The starting design was an 85-residue minibinder that lay with its first and third helices against a surface made mostly of loops on a bacterial peptide-methionine (R)-S-oxide reductase. All structures and binding effects described here were predicted by computation, not measured in a laboratory.

Target sequence: MKKIASLFLFVLIISCAGNAQESKKKDKKTYKVEKTNAEWKKLLSPQEYYVLREAGTERPFTSPLNKNYKEGTFVCAACKTPLYKSEHKFDSGTGWPSFDRAIKGNVELDVDYKIGYARTELKCNTCGGHLGHSFDDGPAKTTGKRHCINGVALNFIPKE

Starting binder sequence: MSEAYREAREAGRYTLQSIEAVIDWLMDKDDYTSPEAKELVRLRKRMRRALRRVRDDDPDTVERLARKAAELQARFDEVYNRIPP

Predicted complex (target, then binder):
Amino acid sequence: MKKIASLFLFVLIISCAGNAQESKKKDKKTYKVEKTNAEWKKLLSPQEYYVLREAGTERPFTSPLNKNYKEGTFVCAACKTPLYKSEHKFDSGTGWPSFDRAIKGNVELDVDYKIGYARTELKCNTCGGHLGHSFDDGPAKTTGKRHCINGVALNFIPKE
Amino acid sequence: MSEAYREAREAGRYTLQSIEAVIDWLMDKDDYTSPEAKELVRLRKRMRRALRRVRDDDPDTVERLARKAAELQARFDEVYNRIPP
Repeated sequence: MKKIASLFLFVLIISCAGNAQESKKKDKKTYKVEKTNAEWKKLLSPQEYYVLREAGTERPFTSPLNKNYKEGTFVCAACKTPLYKSEHKFDSGTGWPSFDRAIKGNVELDVDYKIGYARTELKCNTCGGHLGHSFDDGPAKTTGKRHCINGVALNFIPKE
Repeated sequence: MSEAYREAREAGRYTLQSIEAVIDWLMDKDDYTSPEAKELVRLRKRMRRALRRVRDDDPDTVERLARKAAELQARFDEVYNRIPP
């Protein structure tokens, strides 16, 4: 890959601006939990709304969930659907909570085609909230996948 | 495969993923011309080069990768801490 920064920059810029707008406008799916934008703004913090509803990305290395390896379940911050188990969490070095797989059936995967890159968006299958992206550079000993998840999109429920 | 080789590669890949994640985040915010973004791109190139050159049957390259990973991690931390909130 010749100028990774240049190619990476082009794909990221286009992806963030265009895909977020088109996703919200074009093929809206019906989800088990549907609310208006005004309703979501009343229920979510500004940062939660930015990530879950506007597909924003939180600053890396800020979430307390990055260092959380306690036993339990990570649920959608908006609708509380279980999304990830602690046993699938690993330290990726990226500064966001990372998992090698989701709880089956609870995270929706969409495939994006980018110039020079393929990116998979991850969304809560219950409310459609944006979670993050999947990459193929995860642990080879398990799935090879890295689900890179904004920590603000998750709440942690410890095992009793 | 030697344990030293595996550990050096893991350290290098860890540092590379940190650098790439912050570059990605900066690109999302249209901050690709800042001094910090440019320095991160240079660190990414140096980390990738060290990873490409490591060989399990060449202990000097394994030690060099381990040293580079530590050096570049420290530089990354300095650059990241300069980025405004």

Along binder helix 1, Arg13, Tyr14, Ser18 and Asp28 hydrogen-bonded to target Asp137, Asp91, Gly93 and Thr57, respectively, while binder Ala21 and Trp25 rested against target Trp96 and its surroundings. From helix 3, Phe76 and Tyr80 met target Phe61. Binder Tyr80 and the backbone of the tail hydrogen-bonded to target Arg59.

## Design 1: p.Ala21Trp + p.Asp28His

With p.Ala21Trp + p.Asp28His, the binder was predicted to bind far worse than the starting design. Ala21 had fitted against target Thr94 and Trp96, and Asp28 had bonded to target Thr57. The variant could not be placed reliably. A bulky indole may not fit where a methyl group sat, but neither swap was tested alone.

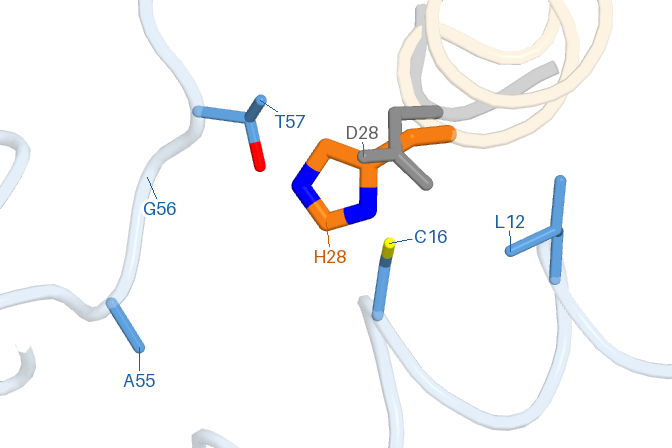
The p.Asp28His swap, overlaid on the earlier pose near target Ala55, Gly56 and Thr57, with the old side chain gray, the new one orange and target residues blue. Throughout, dashed lines are the polar contacts of just the one model drawn; only those that persist from model to model count as bonds in the text.

## Design 2: p.Asp28Leu

The swap p.Asp28Leu was predicted to be tolerated, with essentially no change. Leucine gave up the hydrogen bond to target Thr57 but packed against that residue as the binder shifted, perhaps an even trade. The starting design was kept.

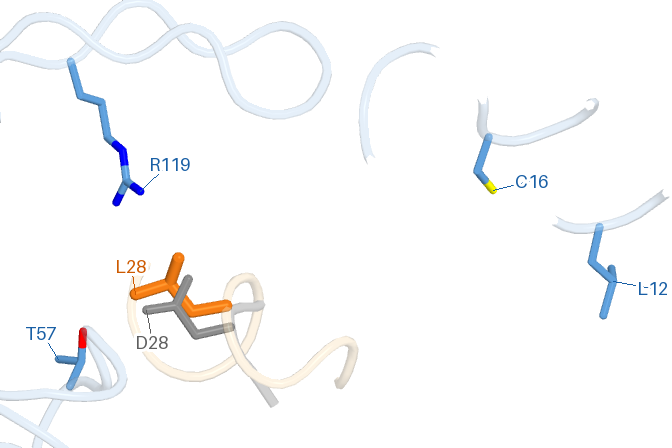
The p.Asp28Leu swap beside target Thr57 and Arg119.

## Design 3: p.Gln17Asn

The modelled interaction got much stronger with p.Gln17Asn. In helix 1, Gln17 had only brushed the target around Ser92 to Thr94. Asparagine, one methylene shorter, hydrogen-bonded to the backbone of target Ser92. The binder shifted, and its Ser18 gained a backbone-to-backbone bond with target Gly93. The shorter amide probably let the helix settle against this loop. This became the best design so far, and Asn17 was carried forward.

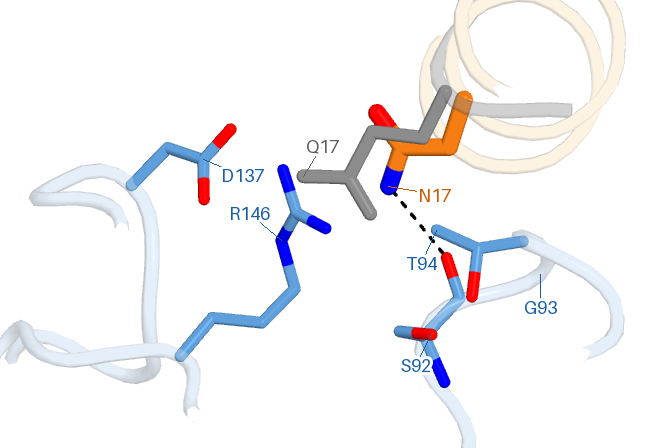
The p.Gln17Asn swap with target Ser92, Gly93 and Thr94.

## Design 4: p.Val22Ala + p.Met27Glu

The pair p.Val22Ala + p.Met27Glu was computed to be strongly unfavorable against the best design so far. In helix 1, Val22 had grazed target Pro60 and Phe61, whereas alanine grazed only the proline. Neither side chain at binder position 27 made a lasting contact, and some packing was even gained elsewhere. The contacts did not explain the loss.

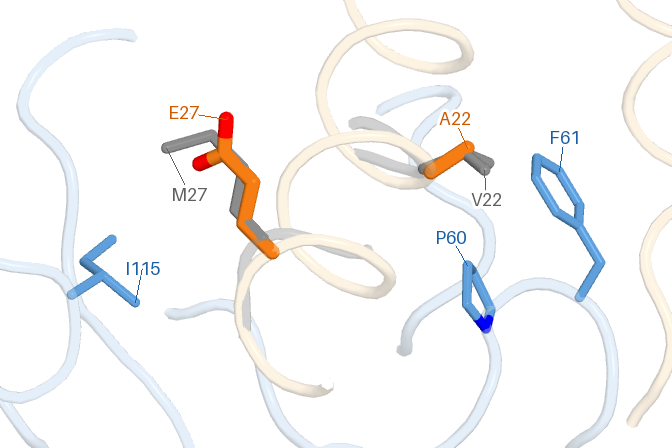
The p.Val22Ala + p.Met27Glu swaps with target Pro60, Phe61 and Ile115.

## Design 5: p.Trp25Leu

On its own, p.Trp25Leu was predicted to be severely damaging. The tryptophan had spread across target Thr57, Arg59, Pro60 and Trp96, and without it no dependable binding arrangement emerged. Leucine is also hydrophobic, but it presumably covered too little of this broad patch.

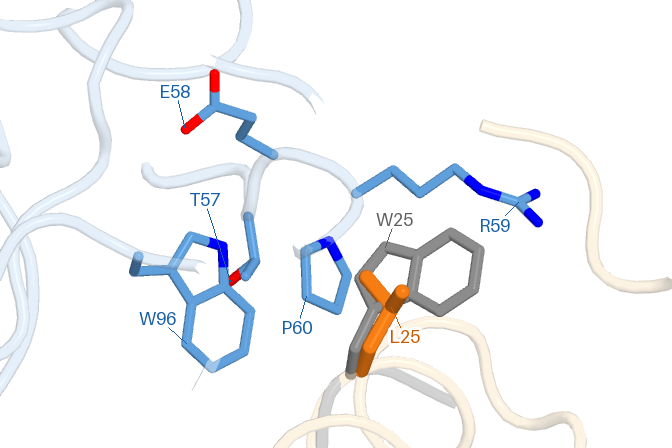
The p.Trp25Leu swap, overlaid on the earlier pose, with target Thr57, Arg59, Pro60 and Trp96.

## Design 6: p.Tyr14Ile

The design carrying p.Tyr14Ile was predicted to bind worse. Tyr14 had hydrogen-bonded to target Asp91 and lain against both it and Gly93. Isoleucine, shorter and without a hydroxyl, only skimmed this loop. Binder Ser18 also lost its backbone-to-backbone bond with target Gly93, suggesting that the tyrosine helped seat the next helical turn.

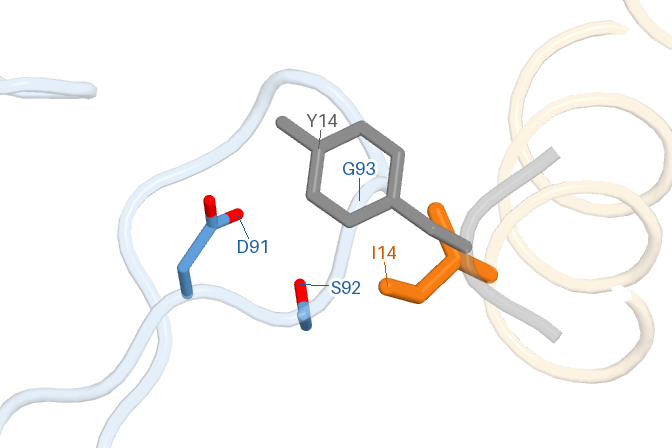
The p.Tyr14Ile swap facing target Asp91, Ser92 and Gly93.

## Design 7: p.Tyr80Ser

After p.Tyr80Ser, the modelled interaction got much weaker. From helix 3, the tyrosine had packed against target Arg59 and Phe61 and hydrogen-bonded to target Arg59 and the Pro60 backbone. Serine kept only the bond from its own backbone to the arginine. Its hydroxyl probably lay too close to the helix to stand in for tyrosine's.

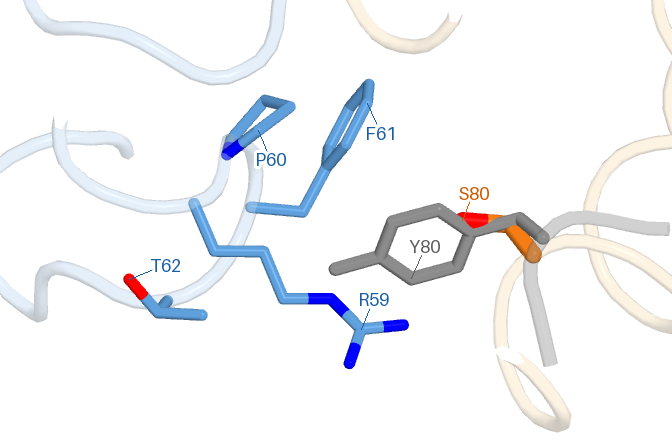
The p.Tyr80Ser swap with target Arg59, Pro60 and Phe61.

## Design 8: p.Ser18Leu + p.Met27Val

Together, p.Ser18Leu + p.Met27Val were predicted to be highly damaging. Ser18 had made two hydrogen bonds to the backbone of target Gly93, while binder Met27 had no stable partner. The variant's placement was uncertain. Crowding of the loop by Leu18 was a plausible cause, although valine, a poorer helix former than methionine, could have contributed.

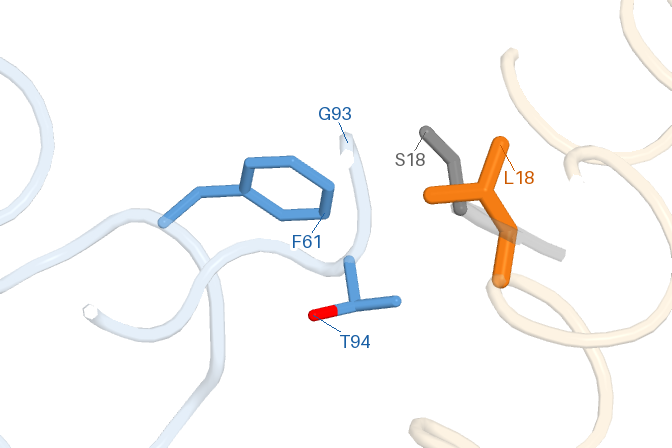
The p.Ser18Leu swap near target Phe61, Gly93 and Thr94.

## Design 9: p.Asp28Phe + p.Tyr80Phe

The combination p.Asp28Phe + p.Tyr80Phe was computed to be very unfavorable. In the best design so far, Asp28 had a hydrogen bond to target Thr57 and a salt bridge to target Arg119. Phenylalanine replaced these with packing against target Gly56, Thr57, Lys114 and Ile115. Binder Phe80 still packed, but lost all of that position's hydrogen bonds. Nonpolar contact apparently did not repay the polar losses, though each swap's share was unknown.

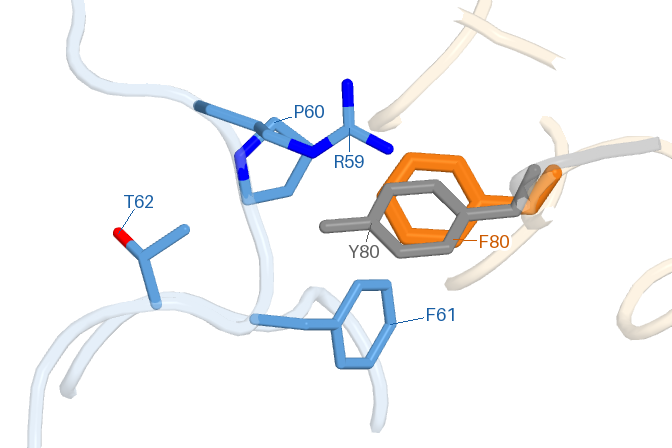
The p.Tyr80Phe swap beside target Arg59, Pro60 and Phe61.

## Design 10: p.Ala21Ile + p.Tyr80Phe

A binder with p.Ala21Ile + p.Tyr80Phe was predicted to bind far worse. Ile21 reached target Pro60 and Phe61 as well as Thr94 and Trp96, but the binder moved, and its Tyr14 lost hold of target Asp91 and Gly93. Binder Phe80 lacked tyrosine's side-chain hydrogen bonds. Extra bulk may have displaced helix 1, but that effect could not be separated from the missing hydroxyl.

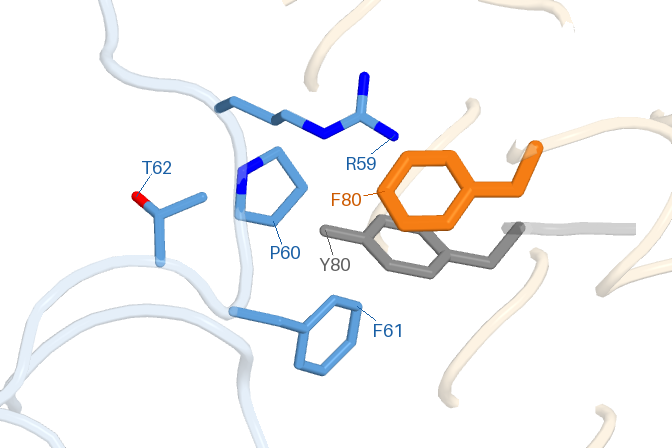
The p.Tyr80Phe swap with the target stretch from Arg59 to Thr62.

## Design 11: p.Met27Leu + p.Tyr80Asn

The modelled interaction got weaker with p.Met27Leu + p.Tyr80Asn. Leu27 gained a contact with target Ile115. Binder Asn80 still hydrogen-bonded to target Arg59 through both backbone and side chain, but lost the ring's packing and the bond to target Pro60. Binder Pro84 also let go of the arginine. An amide seemed to do only part of tyrosine's job.

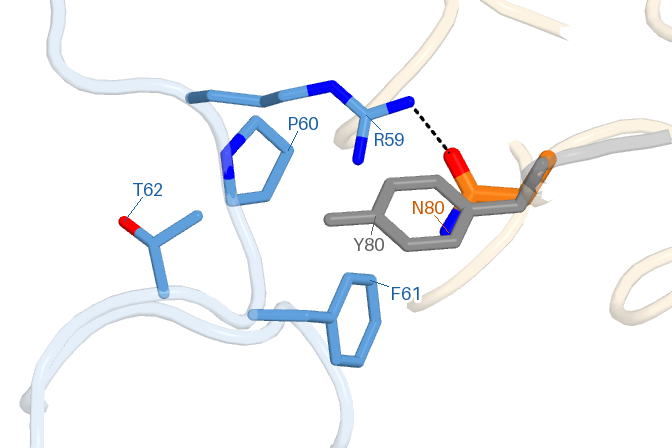
The p.Tyr80Asn swap near target Arg59, Pro60 and Phe61.

## Design 12: p.Ala21Tyr

The single swap p.Ala21Tyr was computed to be strongly unfavorable. Alanine had nestled against target Thr94 and Trp96, whereas tyrosine gave no trustworthy pose. This suggested that room at binder position 21 was tight, consistent with the paired designs that put tryptophan or isoleucine there.

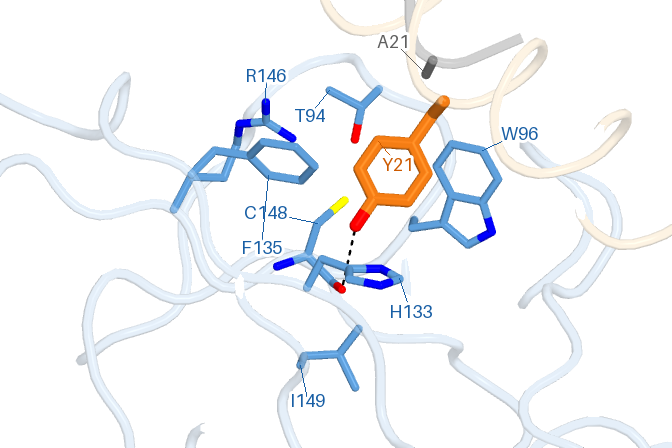
The p.Ala21Tyr swap among target Thr94, Trp96, His133 and Phe135.

## Design 13: p.Tyr14Pro + p.Phe76Tyr

Much worse binding was predicted for p.Tyr14Pro + p.Phe76Tyr. Tyr14 had engaged target Asp91 and Gly93, and binder Phe76 had leaned on target Phe61. The new complex was too uncertain to show contacts. Proline lacks a backbone NH and may have distorted helix 1, while the effect of the added hydroxyl in helix 3 remained unresolved.

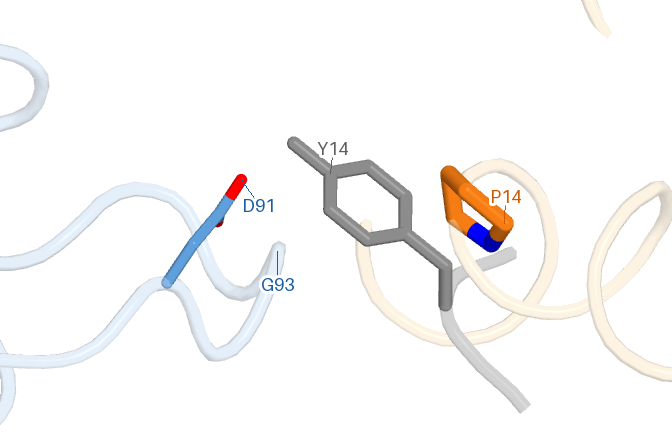
The p.Tyr14Pro swap with target Asp91 and Gly93.

## Design 14: p.Met27Leu

By itself, p.Met27Leu was predicted to be tolerated. Leucine touched target Ile115 where methionine had no persistent contact, but this made no appreciable difference and the swap was not kept. The result pointed to p.Tyr80Asn as the likely source of the loss in design 11.

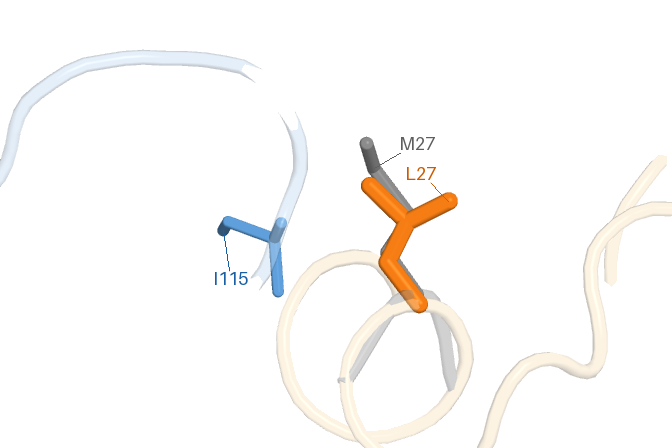
The p.Met27Leu swap beside target Ile115.

## Design 15: p.Ile83Lys

In the binder's tail, p.Ile83Lys was predicted to be very damaging. The backbone of Ile83 had hydrogen-bonded to target Arg59, which lysine hardly touched. Binder Tyr80 lost its backbone bond to that arginine too, and new contacts with target Glu58 and Tyr50 did not compensate. A positive charge near the arginine may have unsettled the tail.

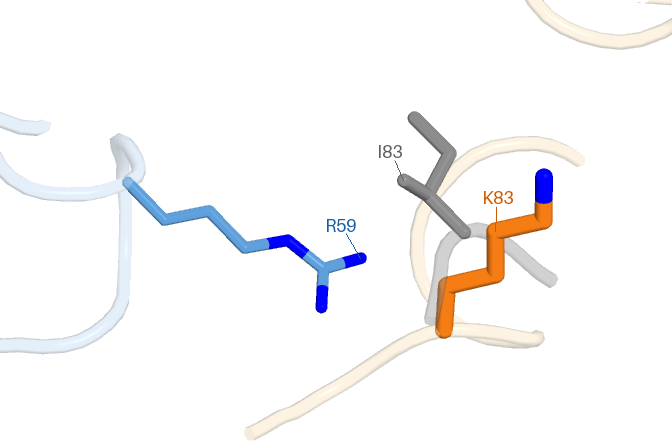
The p.Ile83Lys swap near target Arg59, with the old binder overlaid on the new pose.

## Design 16: p.Asp24Met + p.Pro85Asp

The pair p.Asp24Met + p.Pro85Asp was predicted to be advantageous. In helix 1, Asp24 had lacked a steady partner, while methionine packed against target Phe135. At the binder's end, Pro85 had only grazed target Arg59, while aspartate formed a salt bridge with it. Binder Val22 and Asp28 also gained packing against target Pro60 and Thr57, respectively. Both new side chains suited their partners chemically, so either or both could have helped. This became the best design so far, and both swaps were carried forward.

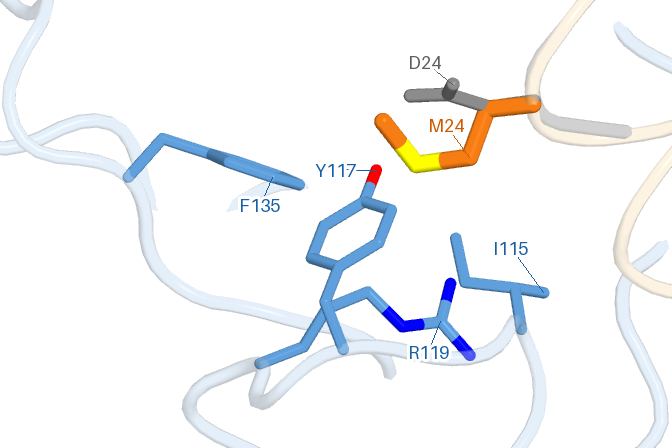
The p.Asp24Met swap with target Ile115, Tyr117, Arg119 and Phe135.

## Design 17: p.Asp28Arg

With p.Asp28Arg, the modelled interaction got weaker. Asp28 had formed salt bridges with target Lys114 and Arg119. Arginine still hydrogen-bonded to target Thr57 and reached the backbone of target Ala55, but it brought a positive charge close to those two basic residues. Binder Met24 also left target Phe135 for Trp96. Repulsion was a likely cause, since uncharged leucine had been tolerated here, albeit in the starting design.

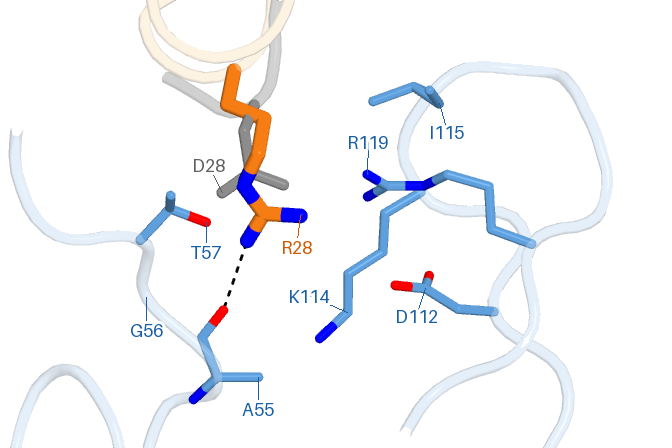
The p.Asp28Arg swap among target Ala55, Thr57, Lys114 and Arg119.

## What the predictions favored

The best design overall was design 16, carrying p.Gln17Asn + p.Asp24Met + p.Pro85Asp. It had a confidently modelled interface and was predicted to bind far better than the starting design.

Final binder sequence: MSEAYREAREAGRYTLNSIEAVIMWLMDKDDYTSPEAKELVRLRKRMRRALRRVRDDDPDTVERLARKAAELQARFDEVYNRIPD

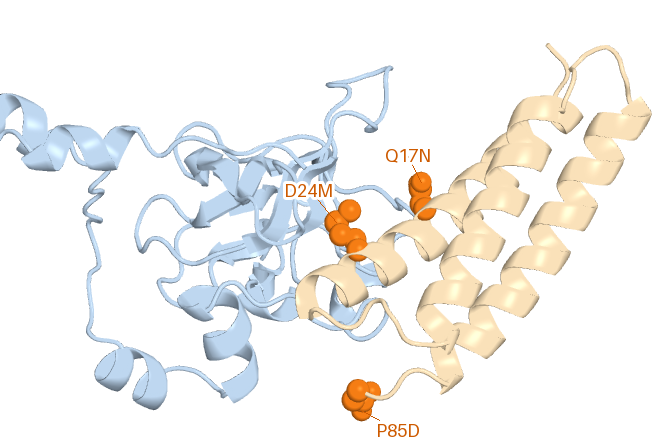
The final complex, with the target pale blue, the binder pale orange and the side chains changed from the start shown as orange spheres.

Against the target loop from Asp91 to Gly93, the predictions favored hydrogen-bonding side chains of suitable reach: binder Tyr14, Asn17 and probably Ser18. Around target Trp96, they favored a very small residue at binder position 21 and a broad aromatic one at position 25. Binder Met24 offered target Phe135 a hydrophobic partner, although its benefit was seen only together with binder Asp85.

Target Arg59 was the other focus of the interface. Here the predictions favored tyrosine at binder position 80, with both ring and hydroxyl, and a tail offering backbone hydrogen bonds and an acidic end. Aspartate at binder position 28 suited target Lys114 and Arg119, though its charge did not appear essential.

The changes to avoid, by these predictions, were added bulk at binder position 21, smaller replacements for the aromatics at 14, 25 and 80, and positive charge at 28 or 83, where the target already presented its own.